The target is a PepSY domain-containing protein from Rhodospirillales: MHRRLLLAGLMLALPARAQPLLPLPEAVRRVEARYLGRMIEAEVVPGRYHEMTPVVYELRWLTPRGDVLRIRVSAVDGALLDVNGQGMLEARRP

The starting binder is a nanobody, numbered sequentially along its chain: QVQLVESGGGLVQVGGSLRLSCVVSGSIFGGYSIGWYRQAPGKRREMVADIFPSGNTDYAGSVKGRFTISRDNAKKTSYLQMNNVKPEDTGVYYCRLDPLYDYWGQGTQVTVSS

Co-folded model of the target and the binder:
Amino acid sequence: MHRRLLLAGLMLALPARAQPLLPLPEAVRRVEARYLGRMIEAEVVPGRYHEMTPVVYELRWLTPRGDVLRIRVSAVDGALLDVNGQGMLEARRP
Amino acid sequence: QVQLVESGGGLVQVGGSLRLSCVVSGSIFGGYSIGWYRQAPGKRREMVADIFPSGNTDYAGSVKGRFTISRDNAKKTSYLQMNNVKPEDTGVYYCRLDPLYDYWGQGTQVTVSS
Repeated sequence: MHRRLLLAGLMLALPARAQPLLPLPEAVRRVEARYLGRMIEAEVVPGRYHEMTPVVYELRWLTPRGDVLRIRVSAVDGALLDVNGQGMLEARRP
Repeated sequence: QVQLVESGGGLVQVGGSLRLSCVVSGSIFGGYSIGWYRQAPGKRREMVADIFPSGNTDYAGSVKGRFTISRDNAKKTSYLQMNNVKPEDTGVYYCRLDPLYDYWGQGTQVTVSS
């Protein structure tokens, strides 16, 4: 039995850092903090120039009154970029 | 690092007008909503108005039609135009950068006198 020096050839290839998107449930929780209702649809879309983010969750948000708001949330940091639609005032949490 | 500085507060007569400013320094302004809040002595801080990066706005019912929020992205500034002020508008007015960051200014006092 020969004694051999084992070269521990574990090459730790550090992965290139991919910046994961904010999980959709977290984006939804940020909207829930400001508006009553629930998400009924979500789409991942490119950000607009003025939104200063590359990726956006575009949500359809059903209010308790039955209105549908369109809400845009940054998929990078959760910034609330736009809320649009009838019933915004009634759905706003105090 | 972000700093918010409110200005333009003061004494105003009932029915008068006042314009508040909030200057934001040190970080991106255009990608974030700006909110105005107010607090009267002995009361909880309440939302007054929001303006989103889109330019869409939202108002508390008590100020809708009397107050107008705006923003100037080049100056990193939000404005609150207060018209037809009432005694219940008295309080310290704060601006807030997007609730995610929870940054507040030090506030500016508005006092409505009869």

The site centers on the target's Leu81–Asn84 strand and the preceding loop, which carries Asp77, Ala79 and Leu80. Around these lie Arg30, Arg34 and Tyr35, a stretch from His50 to Met52, and the helical Met88 and Leu89, followed by Arg92. Structures are modelled and each effect comes from comparing predicted interfaces, so nothing here is measured.

## Mutant 1: D98Y

The binder's Asp98, in CDR3, hydrogen-bonds to the backbone of target Leu80. The D98Y mutant is predicted to perform far worse than the starting design. It has no reliable pose, so one can only infer that the ring fits poorly in the loop as it stands.

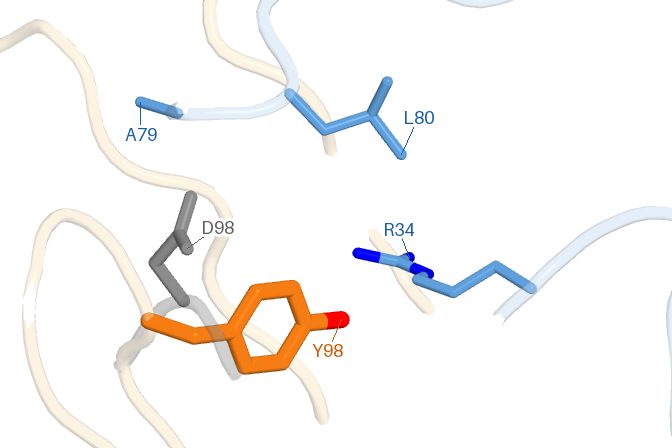
D98Y, laid onto the earlier design's pose, near target Arg34, Ala79 and Leu80, with the old side chain gray, the new one orange and target residues blue. In every panel, a dashed line is a polar contact in that particular model; the description keeps to bonds found in a majority of the models.

## Mutant 2: F52Y+P53K

In CDR2, Phe52 lies along target Leu80 through Val83, and Pro53 rests against Leu81. The pair appears strongly unfavorable to predicted binding. The model cannot place this mutant confidently. An added hydroxyl or a flexible, charged lysine could each disturb the close packing against the strand.

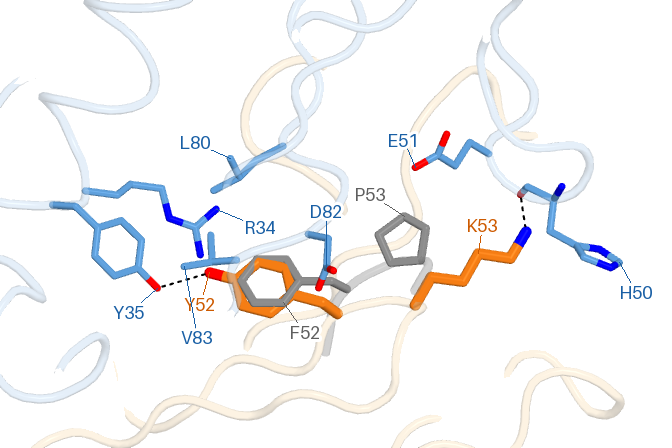
F52Y+P53K with target Arg34, Leu80, Asp82 and Val83.

## Mutant 3: D58R

CDR2's Asp58 hydrogen-bonds to target Tyr35, touches Met88 and forms a salt bridge with Arg92. D58R on the target: probable severe impairment. No dependable pose emerges, but reversing the charge plausibly turns attraction to Arg92 into repulsion.

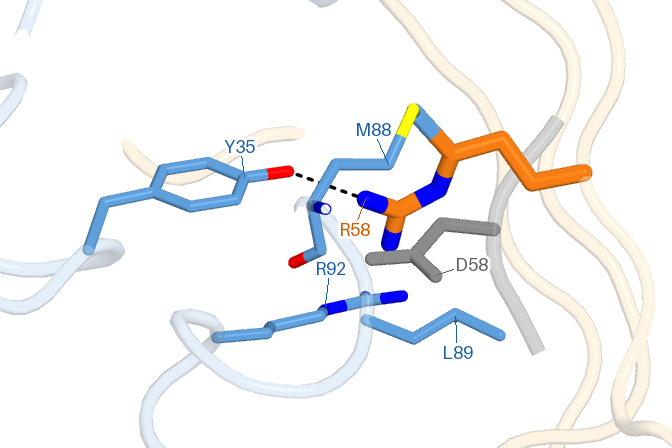
D58R with target Tyr35, Met88, Leu89 and Arg92.

## Mutant 4: S54E+N56H

Ser54 and Asn56 of CDR2 both hydrogen-bond to target Asp82. This mutant is expected to do much worse than the best design so far, still the starting sequence.

Glu54 gains a salt bridge to target Arg48 and bonds to His50 and the Leu81 backbone, while His56 bonds to Asp82 and Asn84. However, Glu54 also sits close to the target's acidic Glu51 and Asp82. That repulsion may outweigh the gains, though the histidine could share the blame.

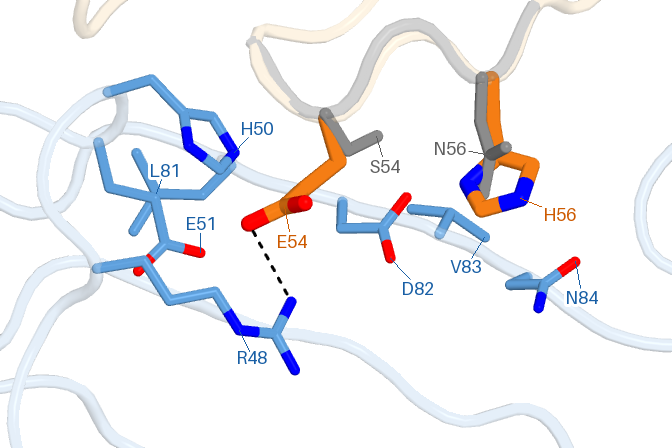
S54E+N56H with target Arg48, His50, Glu51, Asp82 and Asn84.

## Mutant 5: F52M+Y59F

Phe52 covers the target strand, whereas Tyr59, further along CDR2, only grazes target Leu89. Together the substitutions seem highly detrimental to predicted binding, and the pose becomes uncertain. Losing the flat ring at 52 is the likelier cause, given its broad contact, but neither change is tested alone.

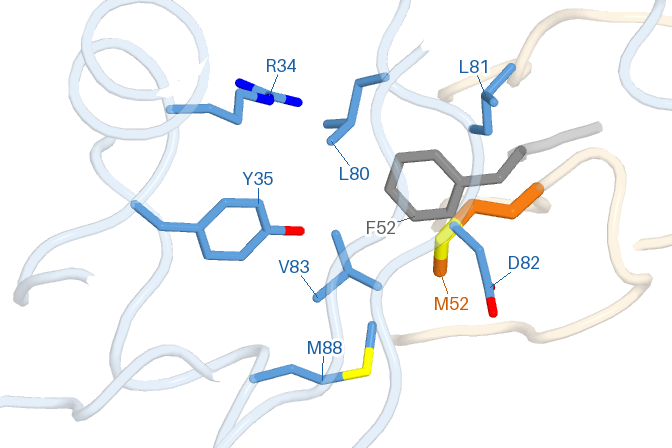
F52M with target Leu80, Leu81, Asp82 and Val83.

## Mutant 6: D58E+L100Y

Asp58 engages target Tyr35, Met88 and Arg92, and CDR3's Leu100 leans on target Asp77. D58E+L100Y on the target: probable improvement. It becomes the best design so far.

Glu58 keeps the aspartate's partners and also reaches target Leu89, touching it and hydrogen-bonding to its backbone. Tyr100 finds no lasting contact. Elsewhere, binder Gly31 bonds backbone to backbone with target Glu51, binder Tyr37 bonds to Arg92, and binder Tyr32 lets go of Asp77 and Ala79. Longer reach with the same charge is an attractive explanation, although the two substitutions are not separated.

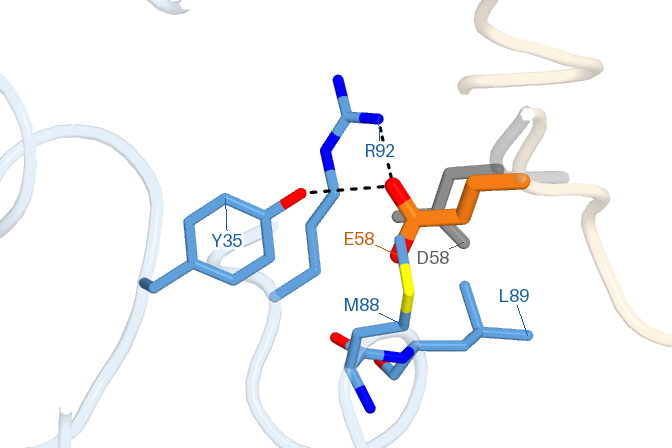
D58E with target Tyr35, Met88, Leu89 and Arg92.

## Mutant 7: T57F+D98E

CDR2's Thr57 brushes target Met88. Asp98 now has a salt bridge to target Arg34 alongside its bond to the Leu80 backbone. The prediction puts this mutant far below the best design so far.

Phe57 makes no more of Met88 than threonine does. Glu98 keeps the salt bridge but loses the backbone bond, so the longer acid may overshoot, while the added ring brings no evident compensation.

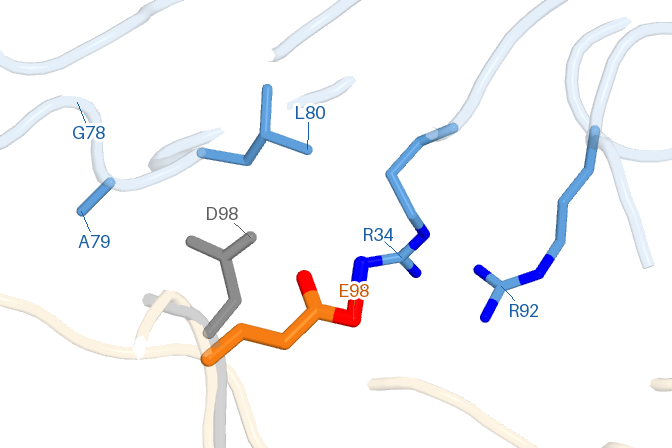
D98E with target Arg34, Ala79 and Leu80.

## Mutant 8: G30L+S33Y

In CDR1, Gly30 lightly touches target Met52 and Asp77, and Ser33 skims Arg34 and Leu80. This pair looks very unfavorable to predicted binding.

Leu30 settles against target Met52, Tyr33 against Arg34, and binder Tyr100 against Arg30, while Ser54 gains a backbone bond to Leu81. Yet binder Gly31 and Asp98 lose their bonds to the target backbone. The added bulk may shift the loops out of their close fit.

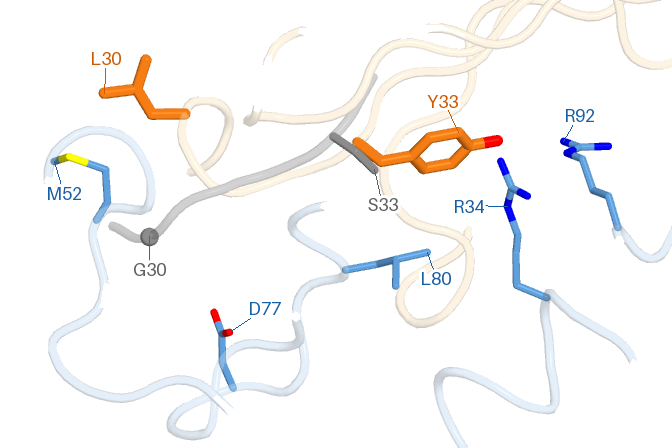
G30L+S33Y with target Arg34, Met52, Asp77 and Leu80.

## Mutant 9: P53S

The binder's Pro53 sits against target Leu81. P53S on the target: a large loss is probable.

Ser53 keeps that contact and hydrogen-bonds to the backbones of target His50 and Leu81, and Ser54 also bonds to Leu81. These gains do not explain the result. Proline may be needed to shape CDR2, and the mutant also brings binder Arg96 near the like-charged target Arg92.

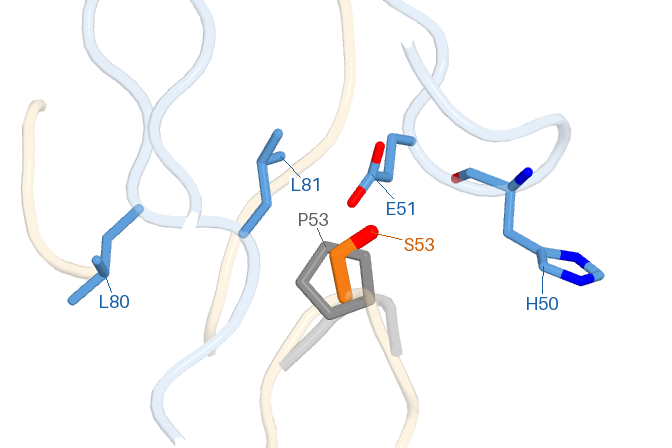
P53S with target His50, Glu51, Leu80 and Leu81.

## Mutant 10: P99I

Pro99 of CDR3 contacts target Ala79. The P99I mutant is computed to fare worse than the best design so far.

Ile99 leaves Ala79 and bonds through its backbone to target Arg30. Binder Tyr32 regains Asp77 and Ala79, and Ser33 bonds to the Leu80 backbone, but Gly31 and Asp98 lose their bonds to the target backbone. The reshuffling suggests that proline helps hold CDR3 in position.

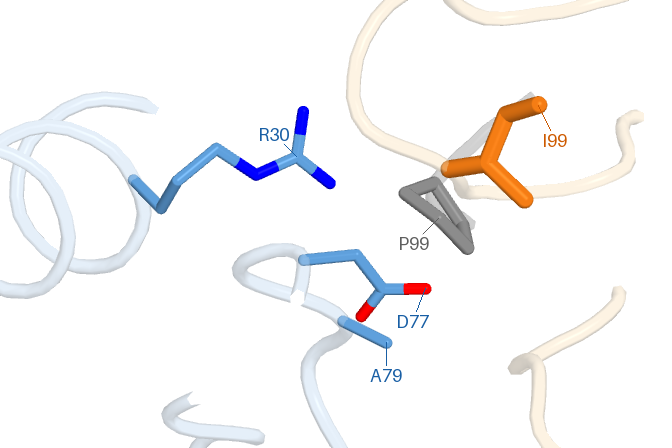
P99I with target Arg30, Asp77 and Ala79.

## Mutant 11: I28R

Ile28, in CDR1, has no persistent contact with the target. Placed in the best design so far, I28R seems favorable to predicted binding, and it is carried forward.

Arg28 forms a salt bridge with target Asp77 and hydrogen-bonds to the backbone of target Met52. Binder Tyr32 recovers Asp77 and Ala79, while Gly31 releases Glu51. A long, positive side chain probably suits this acidic edge, which isoleucine leaves unused.

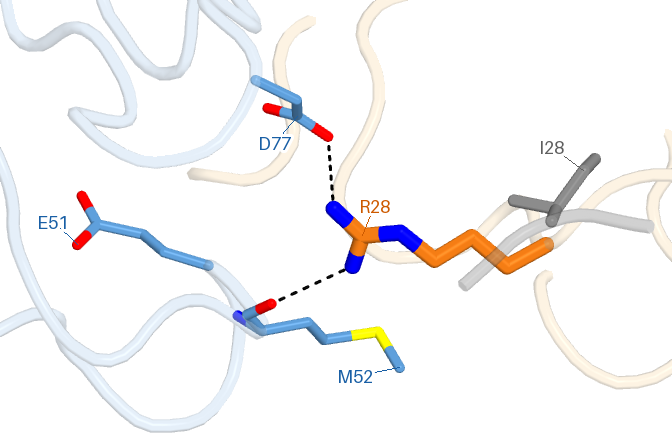
I28R with target Glu51, Met52 and Asp77.

## Mutant 12: D98Y

D98Y returns in a binder now carrying Arg28, Glu58 and Tyr100, where Asp98 holds target Arg34 and the Leu80 backbone. On the target: probable major impairment.

Tyr98 lies against target Arg34 and hydrogen-bonds to Arg92. With this CDR3, those contacts apparently do not repay the lost salt bridge and backbone bond.

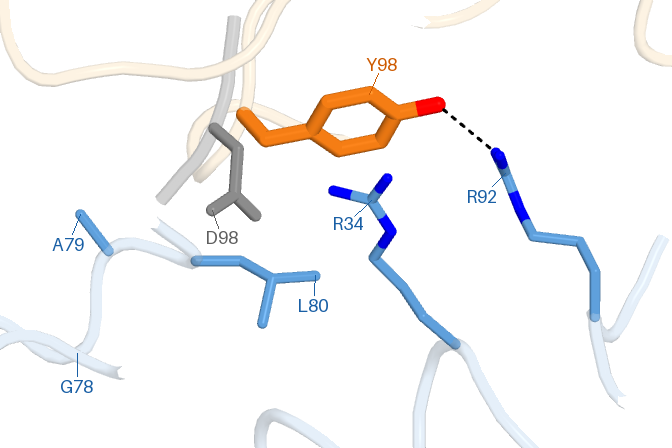
D98Y with target Arg34, Leu80 and Arg92.

## Mutant 13: D98Y+Y100P

The same substitution of Asp98, the partner of target Arg34 and Leu80, is paired with a change at Tyr100, which has no stable target contact. This mutant is predicted to outperform the best design so far, and takes its place.

Tyr98 again meets target Arg34 and Arg92, and Pro100 now nestles against Asp77 and Ala79. Binder Ser33 bonds to the Leu80 backbone and Ser54 to the Leu81 backbone, though Arg28 loses its salt bridge. Only Y100P distinguishes this from mutant 12, so proline makes the difference when Tyr98 is present, perhaps by shaping CDR3 to accommodate the ring. Its effect alongside Asp98 is unknown.

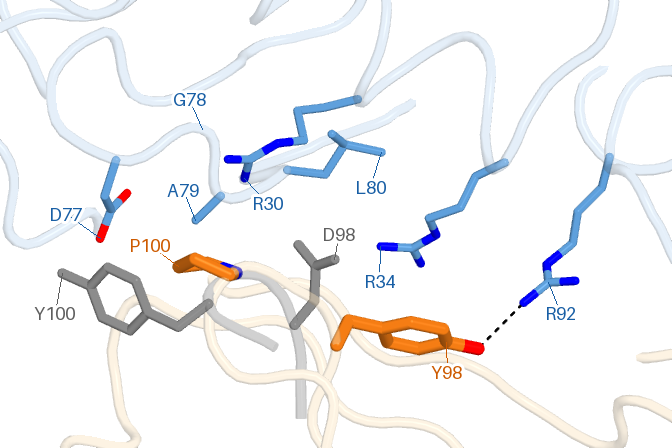
D98Y+Y100P with target Arg34, Asp77, Ala79, Leu80 and Arg92.

## Mutant 14: S54L+P99L

Ser54 bonds to target Asp82 and the Leu81 backbone, while Pro99 now only grazes target Arg30 and Ala79. The two leucines appear to weaken predicted binding sharply.

Leu54 lies among target His50, Glu51 and Asp82 without serine's hydrogen bonds, and Leu99 holds nothing steadily. Binder Pro100 loses Ala79 and Arg96 approaches target Arg92, although Phe52 gains Arg34 and Asn56 gains Asn84. A hydrophobic group in a polar patch and a looser CDR3 could both contribute.

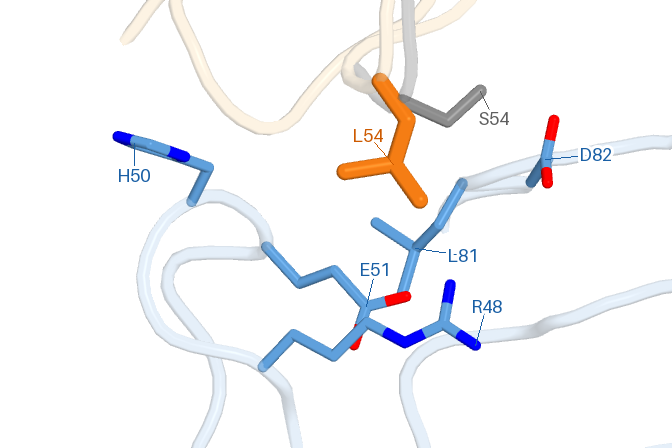
S54L with target His50, Glu51, Leu81 and Asp82.

## Mutant 15: G31D+E58D

CDR1's Gly31 is in glancing contact with target His50, Glu51, Met52, Ala79 and Leu81. Glu58 engages target Tyr35, Met88, Leu89 and Arg92. G31D+E58D on the target: probable steep decline.

The mutant has no trustworthy pose. Since the starting design docks with Asp58, suspicion falls more on Asp31, which puts an acid in tight quarters near target Glu51. Shortening residue 58 may add to the cost.

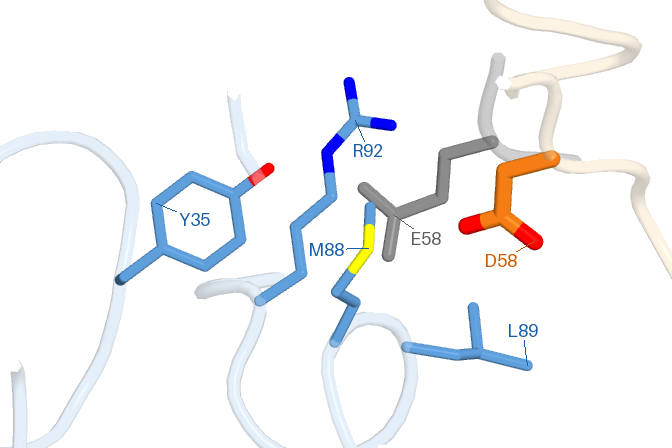
E58D with target Tyr35, Met88, Leu89 and Arg92.

## Mutant 16: Y32H+S33K

In CDR1, Tyr32 bonds to target Asp77 and touches Ala79, and Ser33 bonds to the Leu80 backbone. This mutant is modelled as far inferior to the best design so far.

Its placement is unresolved. Histidine may fall short of Asp77, and lysine would bring bulk and positive charge near target Arg34. Either could be responsible.

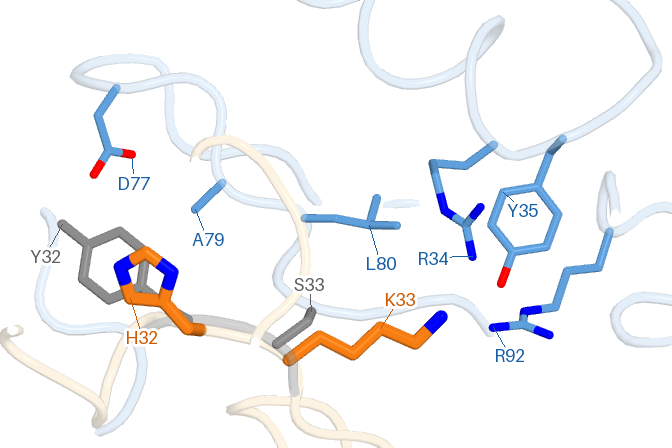
Y32H+S33K with target Arg34, Asp77, Ala79 and Leu80.

## Mutant 17: F52V+P53W

Phe52 and Pro53 still provide CDR2's packing against the target strand around Leu81. Replacing both seems very damaging to predicted binding. No convincing pose results. Valine probably covers too little of the strand, and tryptophan may be too large for proline's place.

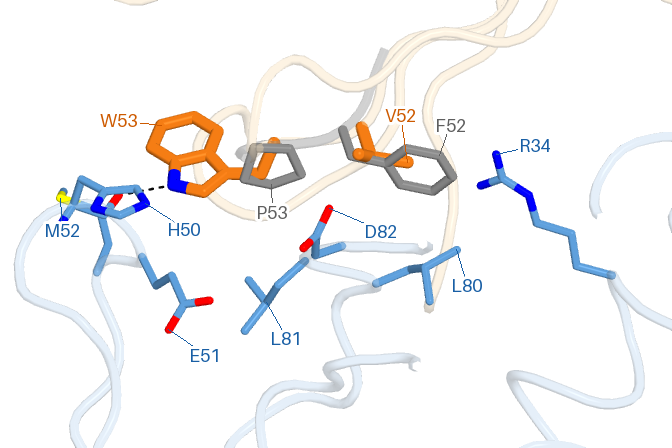
F52V+P53W with target His50, Leu80, Leu81 and Asp82.

## What the target wants

The best design overall is mutant 13, carrying I28R+D58E+D98Y+L100P relative to the start. It is predicted to bind far better than the starting design, with a confidently modelled interface.

Its sequence is: QVQLVESGGGLVQVGGSLRLSCVVSGSRFGGYSIGWYRQAPGKRREMVADIFPSGNTEYAGSVKGRFTISRDNAKKTSYLQMNNVKPEDTGVYYCRLYPPYDYWGQGTQVTVSS

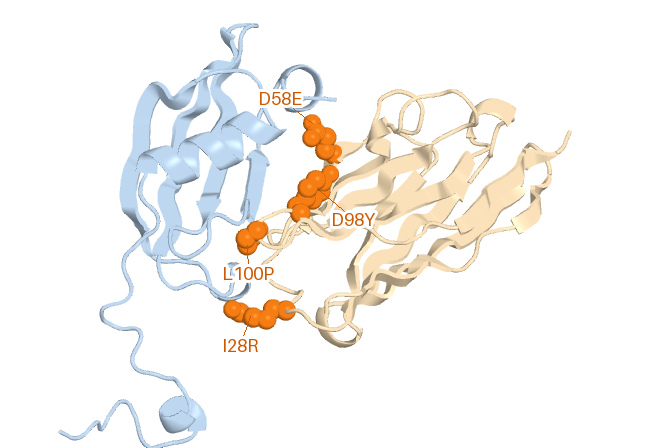
The final complex, with the target pale blue, the binder pale orange and side chains that differ from the start as orange spheres.

Along the target's Leu80–Val83 stretch, the predictions favor keeping the binder's Phe52 and Pro53 for packing, with small, polar Ser54 bonding to Asp82 and Leu81, and Asn56 to the Val83 backbone. Around target Arg34 and Arg92 they favor acids: binder Asp50 pairs with both, and Glu58 pairs with Arg92 while reaching Tyr35, Met88 and Leu89. Framework Tyr37 and Met47 also hold Arg92.

At the target's Asp77–Leu80 loop, the preferred binder has Tyr32, a small Ser33 and Pro100. Tyr98 is favored only with Pro100, and otherwise aspartate does better there. Arg28 helps when introduced, though it is not among the final design's main contacts.

The predictions argue against positive charge at binder position 58 and against replacing Pro53 or Pro99. On the weaker evidence of paired substitutions, they also discourage changing Phe52, putting acids at 31 or 54, and adding bulk at 30, 33 or 54. Several mutants gain contacts yet fare worse, so the predictions seem to favor well-shaped loops and compatible charges over extra contacts alone.